The site on this target, a Fido domain-containing protein from Elsinoe, poses a mixed chemical problem. Its helices and loops present leucine, isoleucine, valine and methionine among charged side chains, so a binder has to cover nonpolar surface while accommodating both acids and bases.

Target sequence: MATIRSTHFLTAANVQTLHRLIMGMEIPLSQPSMLSSACESPANLQHYTGETNKFQIASHLAEKVARNHPFQDGNKRTSLLAADVFLRLNGAHLSVGGSQAIDELANAQVNVVTGRWTGEELGKYYQKIGTH

Starting antibody Fv: VH: EVQLQESGPSLVKPSQTLSLTCSVTGDLDIINLLSWIRKFPGNKLEYMGYILLEYWTGYHPSLKSRISITRDTSKNQYYLQLNSVTTEDTATYYCARWDTPYWGQGTSVTVSS VL: DIVLTQSPATLSVTPGDSVSLSCRASQSISSKLHWYQQKSHESPRLLIKYASTPDSGIPSRFSGSGSGTDFTLSINSVETEDFGMYFCQQSMQTPYTFGGGTKLEIK

Backbone model:
């Protein structure tokens, strides 16, 4: 009998590891509670709204990491990487290739950080470029 | 267990592009970080750069204008391109997992007229 | 760039001797220092990660110590299979860098 797997969420420790990898050095958290809040928020979204779209959950994580600004530097890049790792843990990923696709991803993260996009709009973008 | 194998030409002429492939088997990590490293004659090692997943790259500053590291997710292969090579690029080239002990066997490349 | 200076450049020993290899960083790298062995015609082999943690399957005669700027690889009772090149490498910040190497050779 096939078992349906539940959603796998990233912990604050997971996101710190990803941040260290992309920064090339360990940068201490300036606001640990802001990271914890960002990492808990996707599970709360799923619980209170019933959200089942992994790309919407991933974009919510990315929005919170980018906006909560838990690191002194690298929050936008870390937010993108965290979303993609979350998707990979849950059977999907972002289909990112070439420098033009990376420029579009950078613009999407800027849109979220500046408030031009909501997390839902980011999630629609992730779904457009994502692969199951 | 992860295995890595480099392949590509052993001889490249100056001003051409060096293109190498790293084939990876057994890679089950969710965080896929692959590095290129070269060893010059005289035993000097240089970390050239890395690719994380499919799109996060970091390059040695002296190579940044000439280097490209990419991945083909469908084949679990990684590629190194080094443009405009000179004799100073003669080296043995390795691919390696940065966060684990796995290095490929290396491939010797000579840049010569 | 963080410069790693290894000394001595060459170390001539008799099997059974105990030896220490030095690696000095131009600025603090905490414990982000790794040691590799490379024998002729072979790929580098990770020995010690994060200054003092042996990699899986590394013989107990290899040990590492140090933090900050000064690091040591120790080999208790050198065996004939240990001769070759030894490199330190830092992962504290990009660009990651290697030391110039120490050649361990038979006396």

Numbering runs sequentially along each chain, not by an antibody scheme. Structures and outcomes alike are computed, with no assay behind any comparison. Each round is compared with the working design, the best so far.

Round 1 combines heavy-chain I31T and Y55R. Ile31 packs on target Leu18 and Leu21, while Tyr55 hydrogen-bonds to target Asp84 and lies against Val96 and Ile102. What follows for predicted binding is impairment. The variant has no reliable pose; lost nonpolar packing is a plausible cause, but neither edit can be singled out.

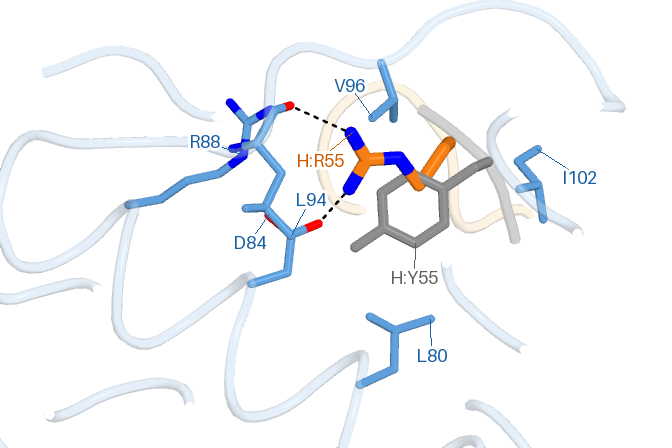
Heavy-chain Y55R near target Asp84, Val96 and Ile102, with the old side chain gray, the new one orange and target residues blue. Throughout, dashed lines are the polar contacts of just the one model drawn; the discussion ignores those that don't recur across predictions.

Round 2 pairs heavy-chain L53E, at a leucine resting on target Leu81 and Arg88, with light-chain T94H, at a threonine grazing target Gly24. Introduce both and the result is a decline in predicted binding. The pose is uncertain. Charge beside Leu81 may be costly, though the histidine could also contribute.

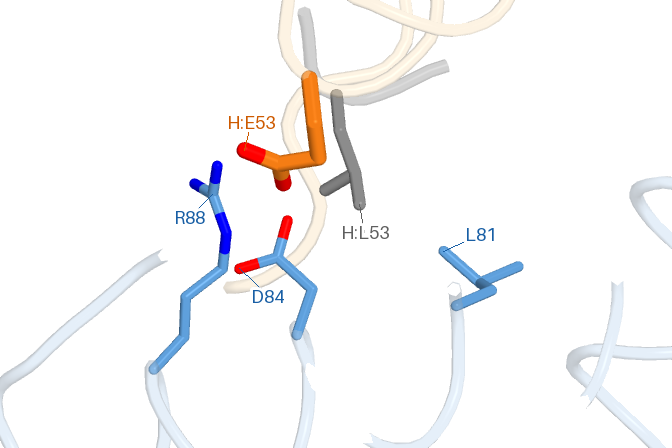
Heavy-chain L53E overlaid on the earlier pose, near target Leu81 and Arg88.

Round 3 makes heavy-chain I31E alone, replacing the isoleucine on target Leu18 and Leu21. Predicted binding goes down. No dependable pose emerges, but a carboxylate is probably a poor partner for leucines.

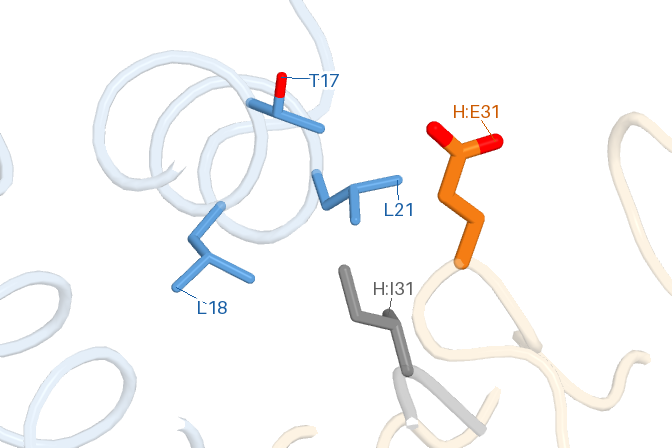
Heavy-chain I31E overlaid on the earlier pose, near target Leu18 and Leu21.

Round 4 changes the binder by heavy-chain D99E, at a CDR-H3 aspartate with no stable target contact. What follows is an enhancement of predicted binding. Glu99 forms a salt bridge with target Arg20, probably because the extra methylene brings the charge within reach, and heavy-chain Tyr55 gains packing on target Leu81. The edit enters the working design.

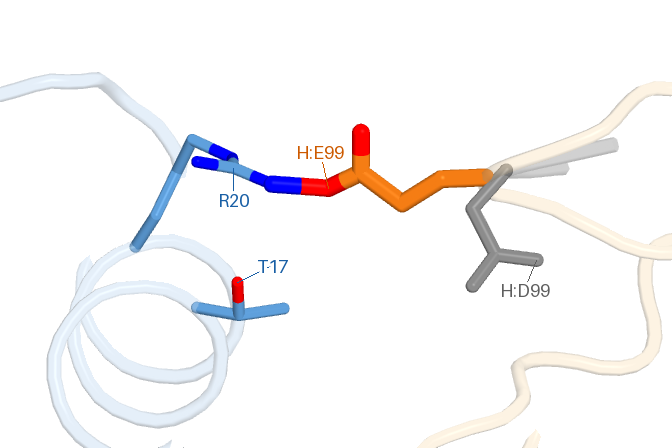
Heavy-chain D99E near target Thr17 and Arg20, with the old binder overlaid on the new pose.

Round 5 combines heavy-chain L52P and E99Y. Leu52 brushes target Leu18 and Leu21, and Glu99 pairs with target Arg20. Together the edits give a steep decline in predicted binding, with no reliable pose. Tyrosine cannot keep the salt bridge and proline may distort CDR-H2; either could be responsible.

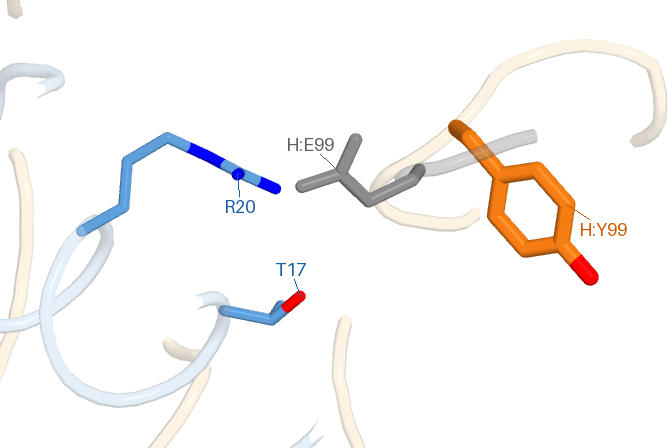
Heavy-chain E99Y overlaid on the earlier pose, near target Thr17 and Arg20.

Round 6 makes heavy-chain L53R, where the leucine now rests on target Val85 and Arg88. Predicted binding goes down sharply. The pose is unresolved, but arginine would bring like charge toward Arg88. Since the variant carrying glutamate here also loses ground, the position probably favors a nonpolar side chain over either charge.

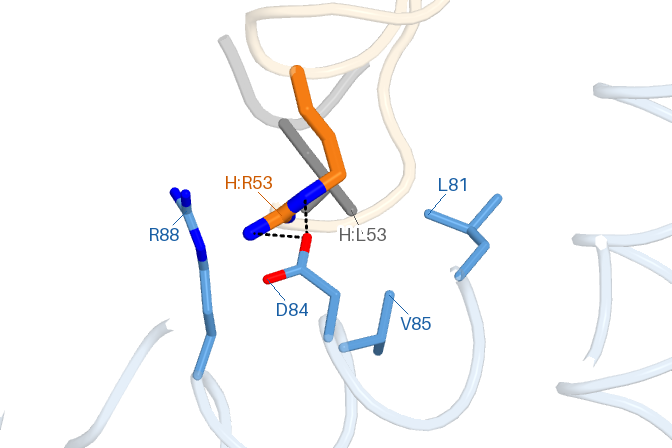
Heavy-chain L53R near target Leu81, Val85 and Arg88.

Round 7 applies heavy-chain L33N to a leucine packed on target Leu21. There is essentially no net effect on predicted binding. Asn33 only skims Leu21, suggesting that the original contact contributes little. The working design keeps leucine.

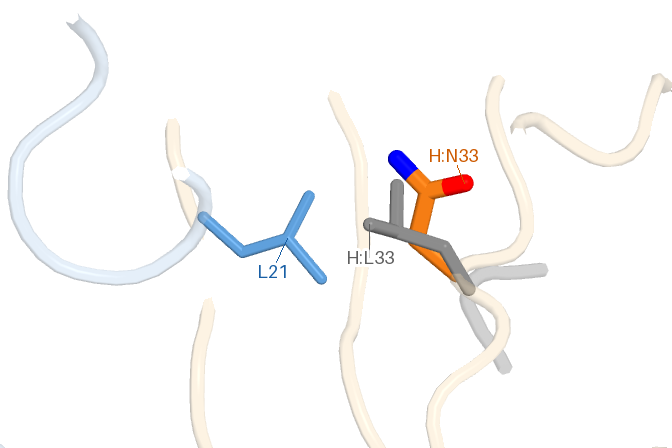
Heavy-chain L33N beside target Leu21.

Round 8 introduces light-chain K32A and M92H. Lys32 packs and forms a salt bridge with target Glu26, while Met92 lightly touches target Met25 and Glu26. The result is no clear shift in predicted binding. Ala32 hardly reaches Glu26, but His92 makes a backbone-to-backbone hydrogen bond with it, and light-chain Tyr50 hydrogen-bonds to target Arg20. These gains may offset the lost bridge, or the bridge may matter little. Neither edit is kept.

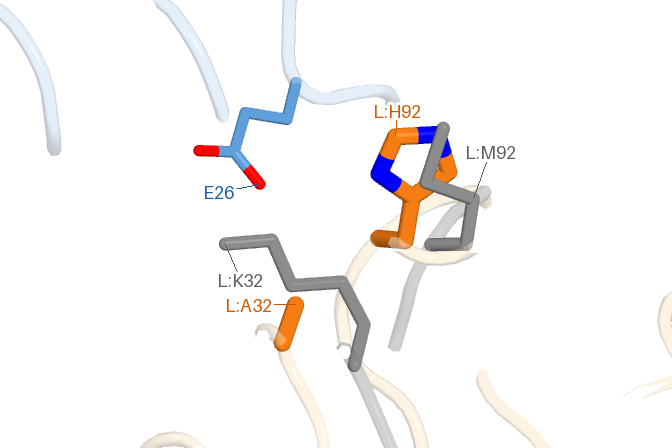
Light-chain M92H and K32A near target Glu26.

Round 9 makes heavy-chain G58K, at a CDR-H2 glycine without a persistent target contact. Predicted binding goes up markedly. Lys58 packs on target Met23, and heavy-chain Trp56 gains packing on target Arg77, although heavy-chain Arg71 now approaches the like charge of target Arg88. The long side chain probably extends the interface onto the target loop, and replacing glycine may also steady CDR-H2. The edit is carried forward.

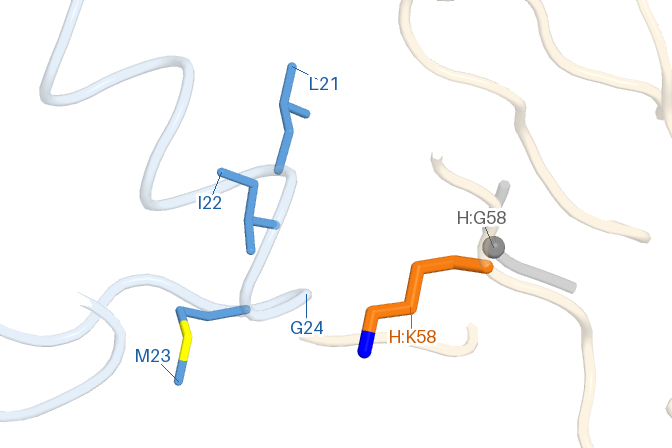
Heavy-chain G58K beside target Leu21, Ile22, Met23 and Gly24.

Round 10 applies heavy-chain I30V to an isoleucine lying on target Val85 and Leu89. Little net effect on predicted binding follows. Val30 retains only the Leu89 contact, so a smaller nonpolar group appears sufficient. Isoleucine stays.

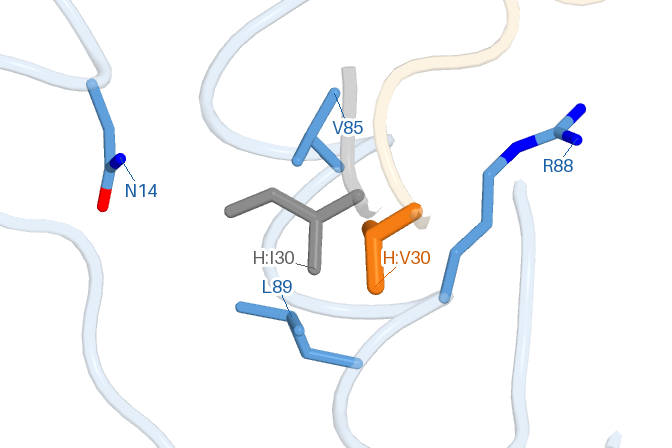
Heavy-chain I30V near target Val85 and Leu89.

Round 11 introduces heavy-chain I30R at the same isoleucine on target Val85 and Leu89, and the result is a decline in predicted binding. Arg30 merely grazes target Arg88. Heavy-chain Ile31 picks up target Leu89, while heavy-chain Leu53 loses target Val85. Given the tolerance for valine, the likely problem is a long, charged group in a nonpolar spot beside an arginine.

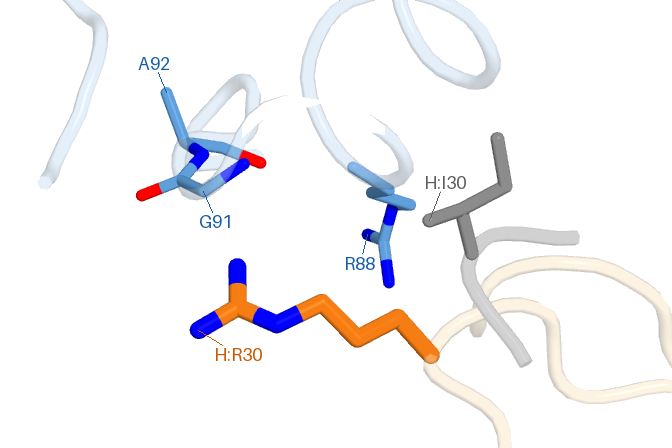
Heavy-chain I30R near target Arg88, Gly91 and Ala92, with the old binder overlaid on the new pose.

Round 12 makes heavy-chain Y55E. The tyrosine packs on target Leu81, Val96 and Ile102 and hydrogen-bonds to Asp84. Predicted binding goes down. Glu55 keeps target Ile102 and hydrogen-bonds to Ser95, but sits near the like charge of Asp84. Repulsion and lost ring packing probably outweigh any relief as heavy-chain Arg71 parts from target Arg88.

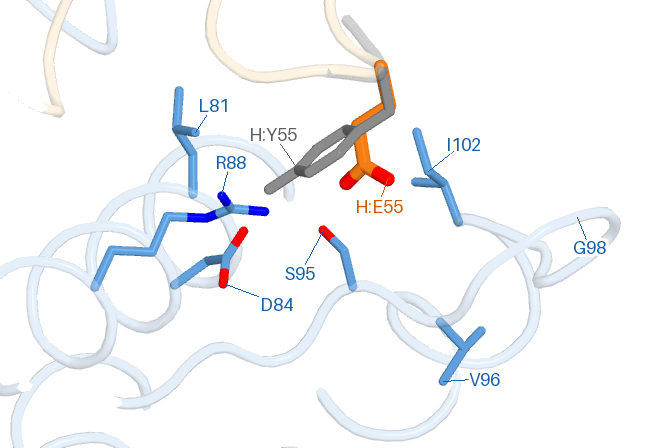
Heavy-chain Y55E among target Leu81, Asp84, Ser95, Val96 and Ile102.

Round 13 applies light-chain M92Y to a methionine in slight contact with target Gly24, Met25 and Glu26. No appreciable effect on predicted binding follows. Like histidine before it, Tyr92 bonds to Glu26 backbone to backbone, which suggests that side-chain identity matters little here. Heavy-chain Ile30 loses target Val85. The edit is dropped.

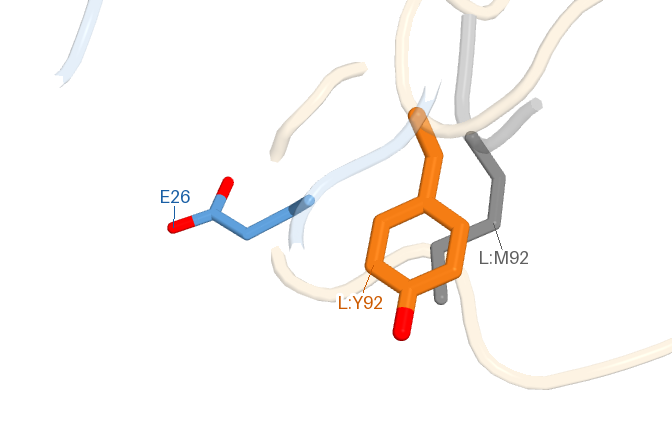
Light-chain M92Y near target Glu26.

Round 14 introduces heavy-chain L33W, at the leucine on target Leu21, and light-chain Y50V, at a tyrosine just touching target Arg20. The result is an improvement in predicted binding. Trp33 packs on Leu21, now joined by heavy-chain Tyr50, while light-chain Val50 has no lasting target contact. Light-chain Lys32 gains packing on target Glu26, and heavy-chain Ile30 loses target Val85. Aromatic rings may enclose Leu21 more fully than leucine or asparagine at position 33 allows, but the effects of the two edits cannot be separated. Both enter the working design.

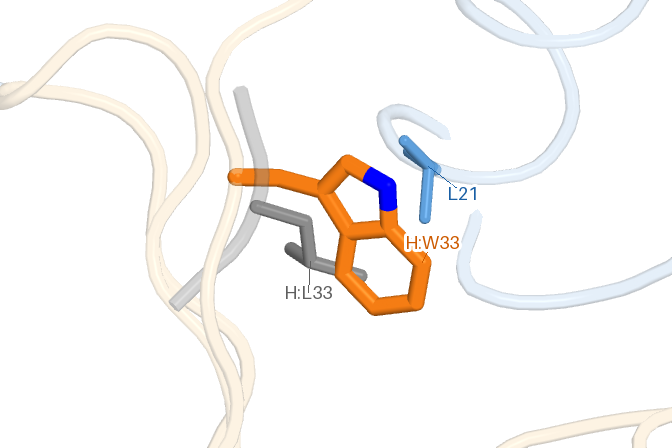
Heavy-chain L33W beside target Leu21.

Round 15 makes light-chain Q93K, at a glutamine resting on target Met25. Predicted binding stays about where it is. Lys93 packs on the same residue, probably through the methylenes that both side chains offer. Glutamine is retained.

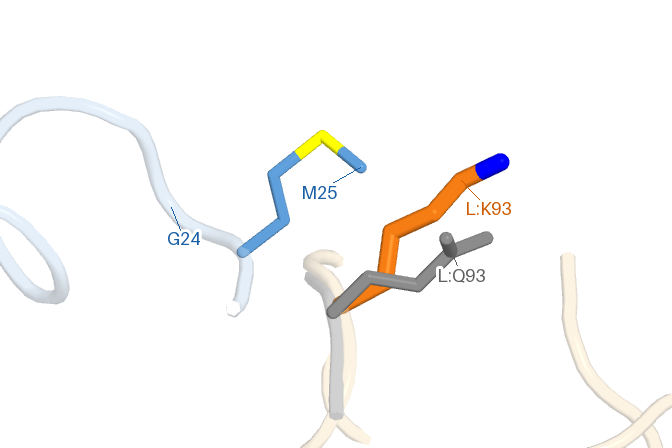
Light-chain Q93K near target Gly24 and Met25.

Round 16 applies heavy-chain K58R to a lysine that now hydrogen-bonds to the backbone of target Met23 and packs on Gly24. Predicted binding shows little net change. Arg58 keeps those contacts and adds packing on target Met23 and a hydrogen bond to the Ile22 backbone, while light-chain Tyr96 hydrogen-bonds to target Arg20. Either long, basic residue seems adequate, though the contacts do not explain why the additions bring no gain. Lysine stays.

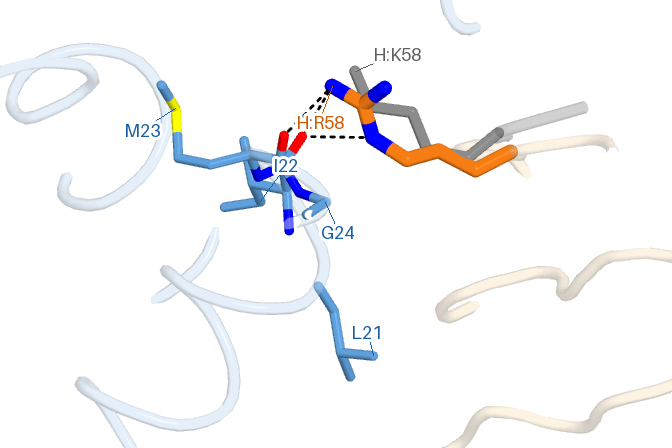
Heavy-chain K58R beside target Ile22, Met23 and Gly24.

The best design overall comes from round 14 and carries heavy-chain L33W, G58K and D99E with light-chain Y50V. Its interface is modelled with confidence, and its predicted binding is far better than that of the starting design.

Final sequence: VH: EVQLQESGPSLVKPSQTLSLTCSVTGDLDIINWLSWIRKFPGNKLEYMGYILLEYWTKYHPSLKSRISITRDTSKNQYYLQLNSVTTEDTATYYCARWETPYWGQGTSVTVSS VL: DIVLTQSPATLSVTPGDSVSLSCRASQSISSKLHWYQQKSHESPRLLIKVASTPDSGIPSRFSGSGSGTDFTLSINSVETEDFGMYFCQQSMQTPYTFGGGTKLEIK

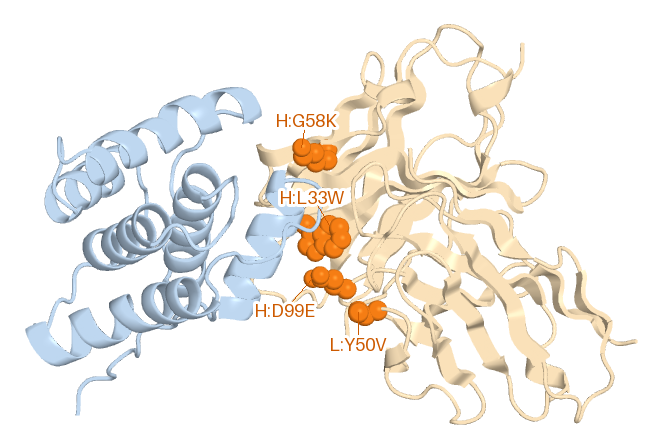
The final complex, with the target pale blue, the binder pale orange and side chains that differ from the start shown as orange spheres.

The predictions favor a binder that covers the target's nonpolar helical surface mainly with its heavy chain. Heavy-chain positions 30, 31 and 53 suit aliphatic residues against target Leu18, Leu81, Val85 and Leu89, and heavy-chain Tyr55 supplies both a ring for target Val96 and Ile102 and a hydroxyl for Asp84. Heavy-chain Trp33, favored only in combination with light-chain Val50, joins heavy-chain Tyr50 and Leu52 around target Leu21.

Charge is favored where it can reach a partner: glutamate at heavy-chain 99 for target Arg20, and lysine or arginine at heavy-chain 58 for the backbone around target Met23. Heavy-chain Glu54 pairs with target Arg88 but is never varied, and light-chain positions 32, 92 and 93 appear tolerant. The predictions argue against charged residues at heavy-chain 30, 31, 53 and 55, particularly an arginine beside target Arg88 or an acid beside target Asp84.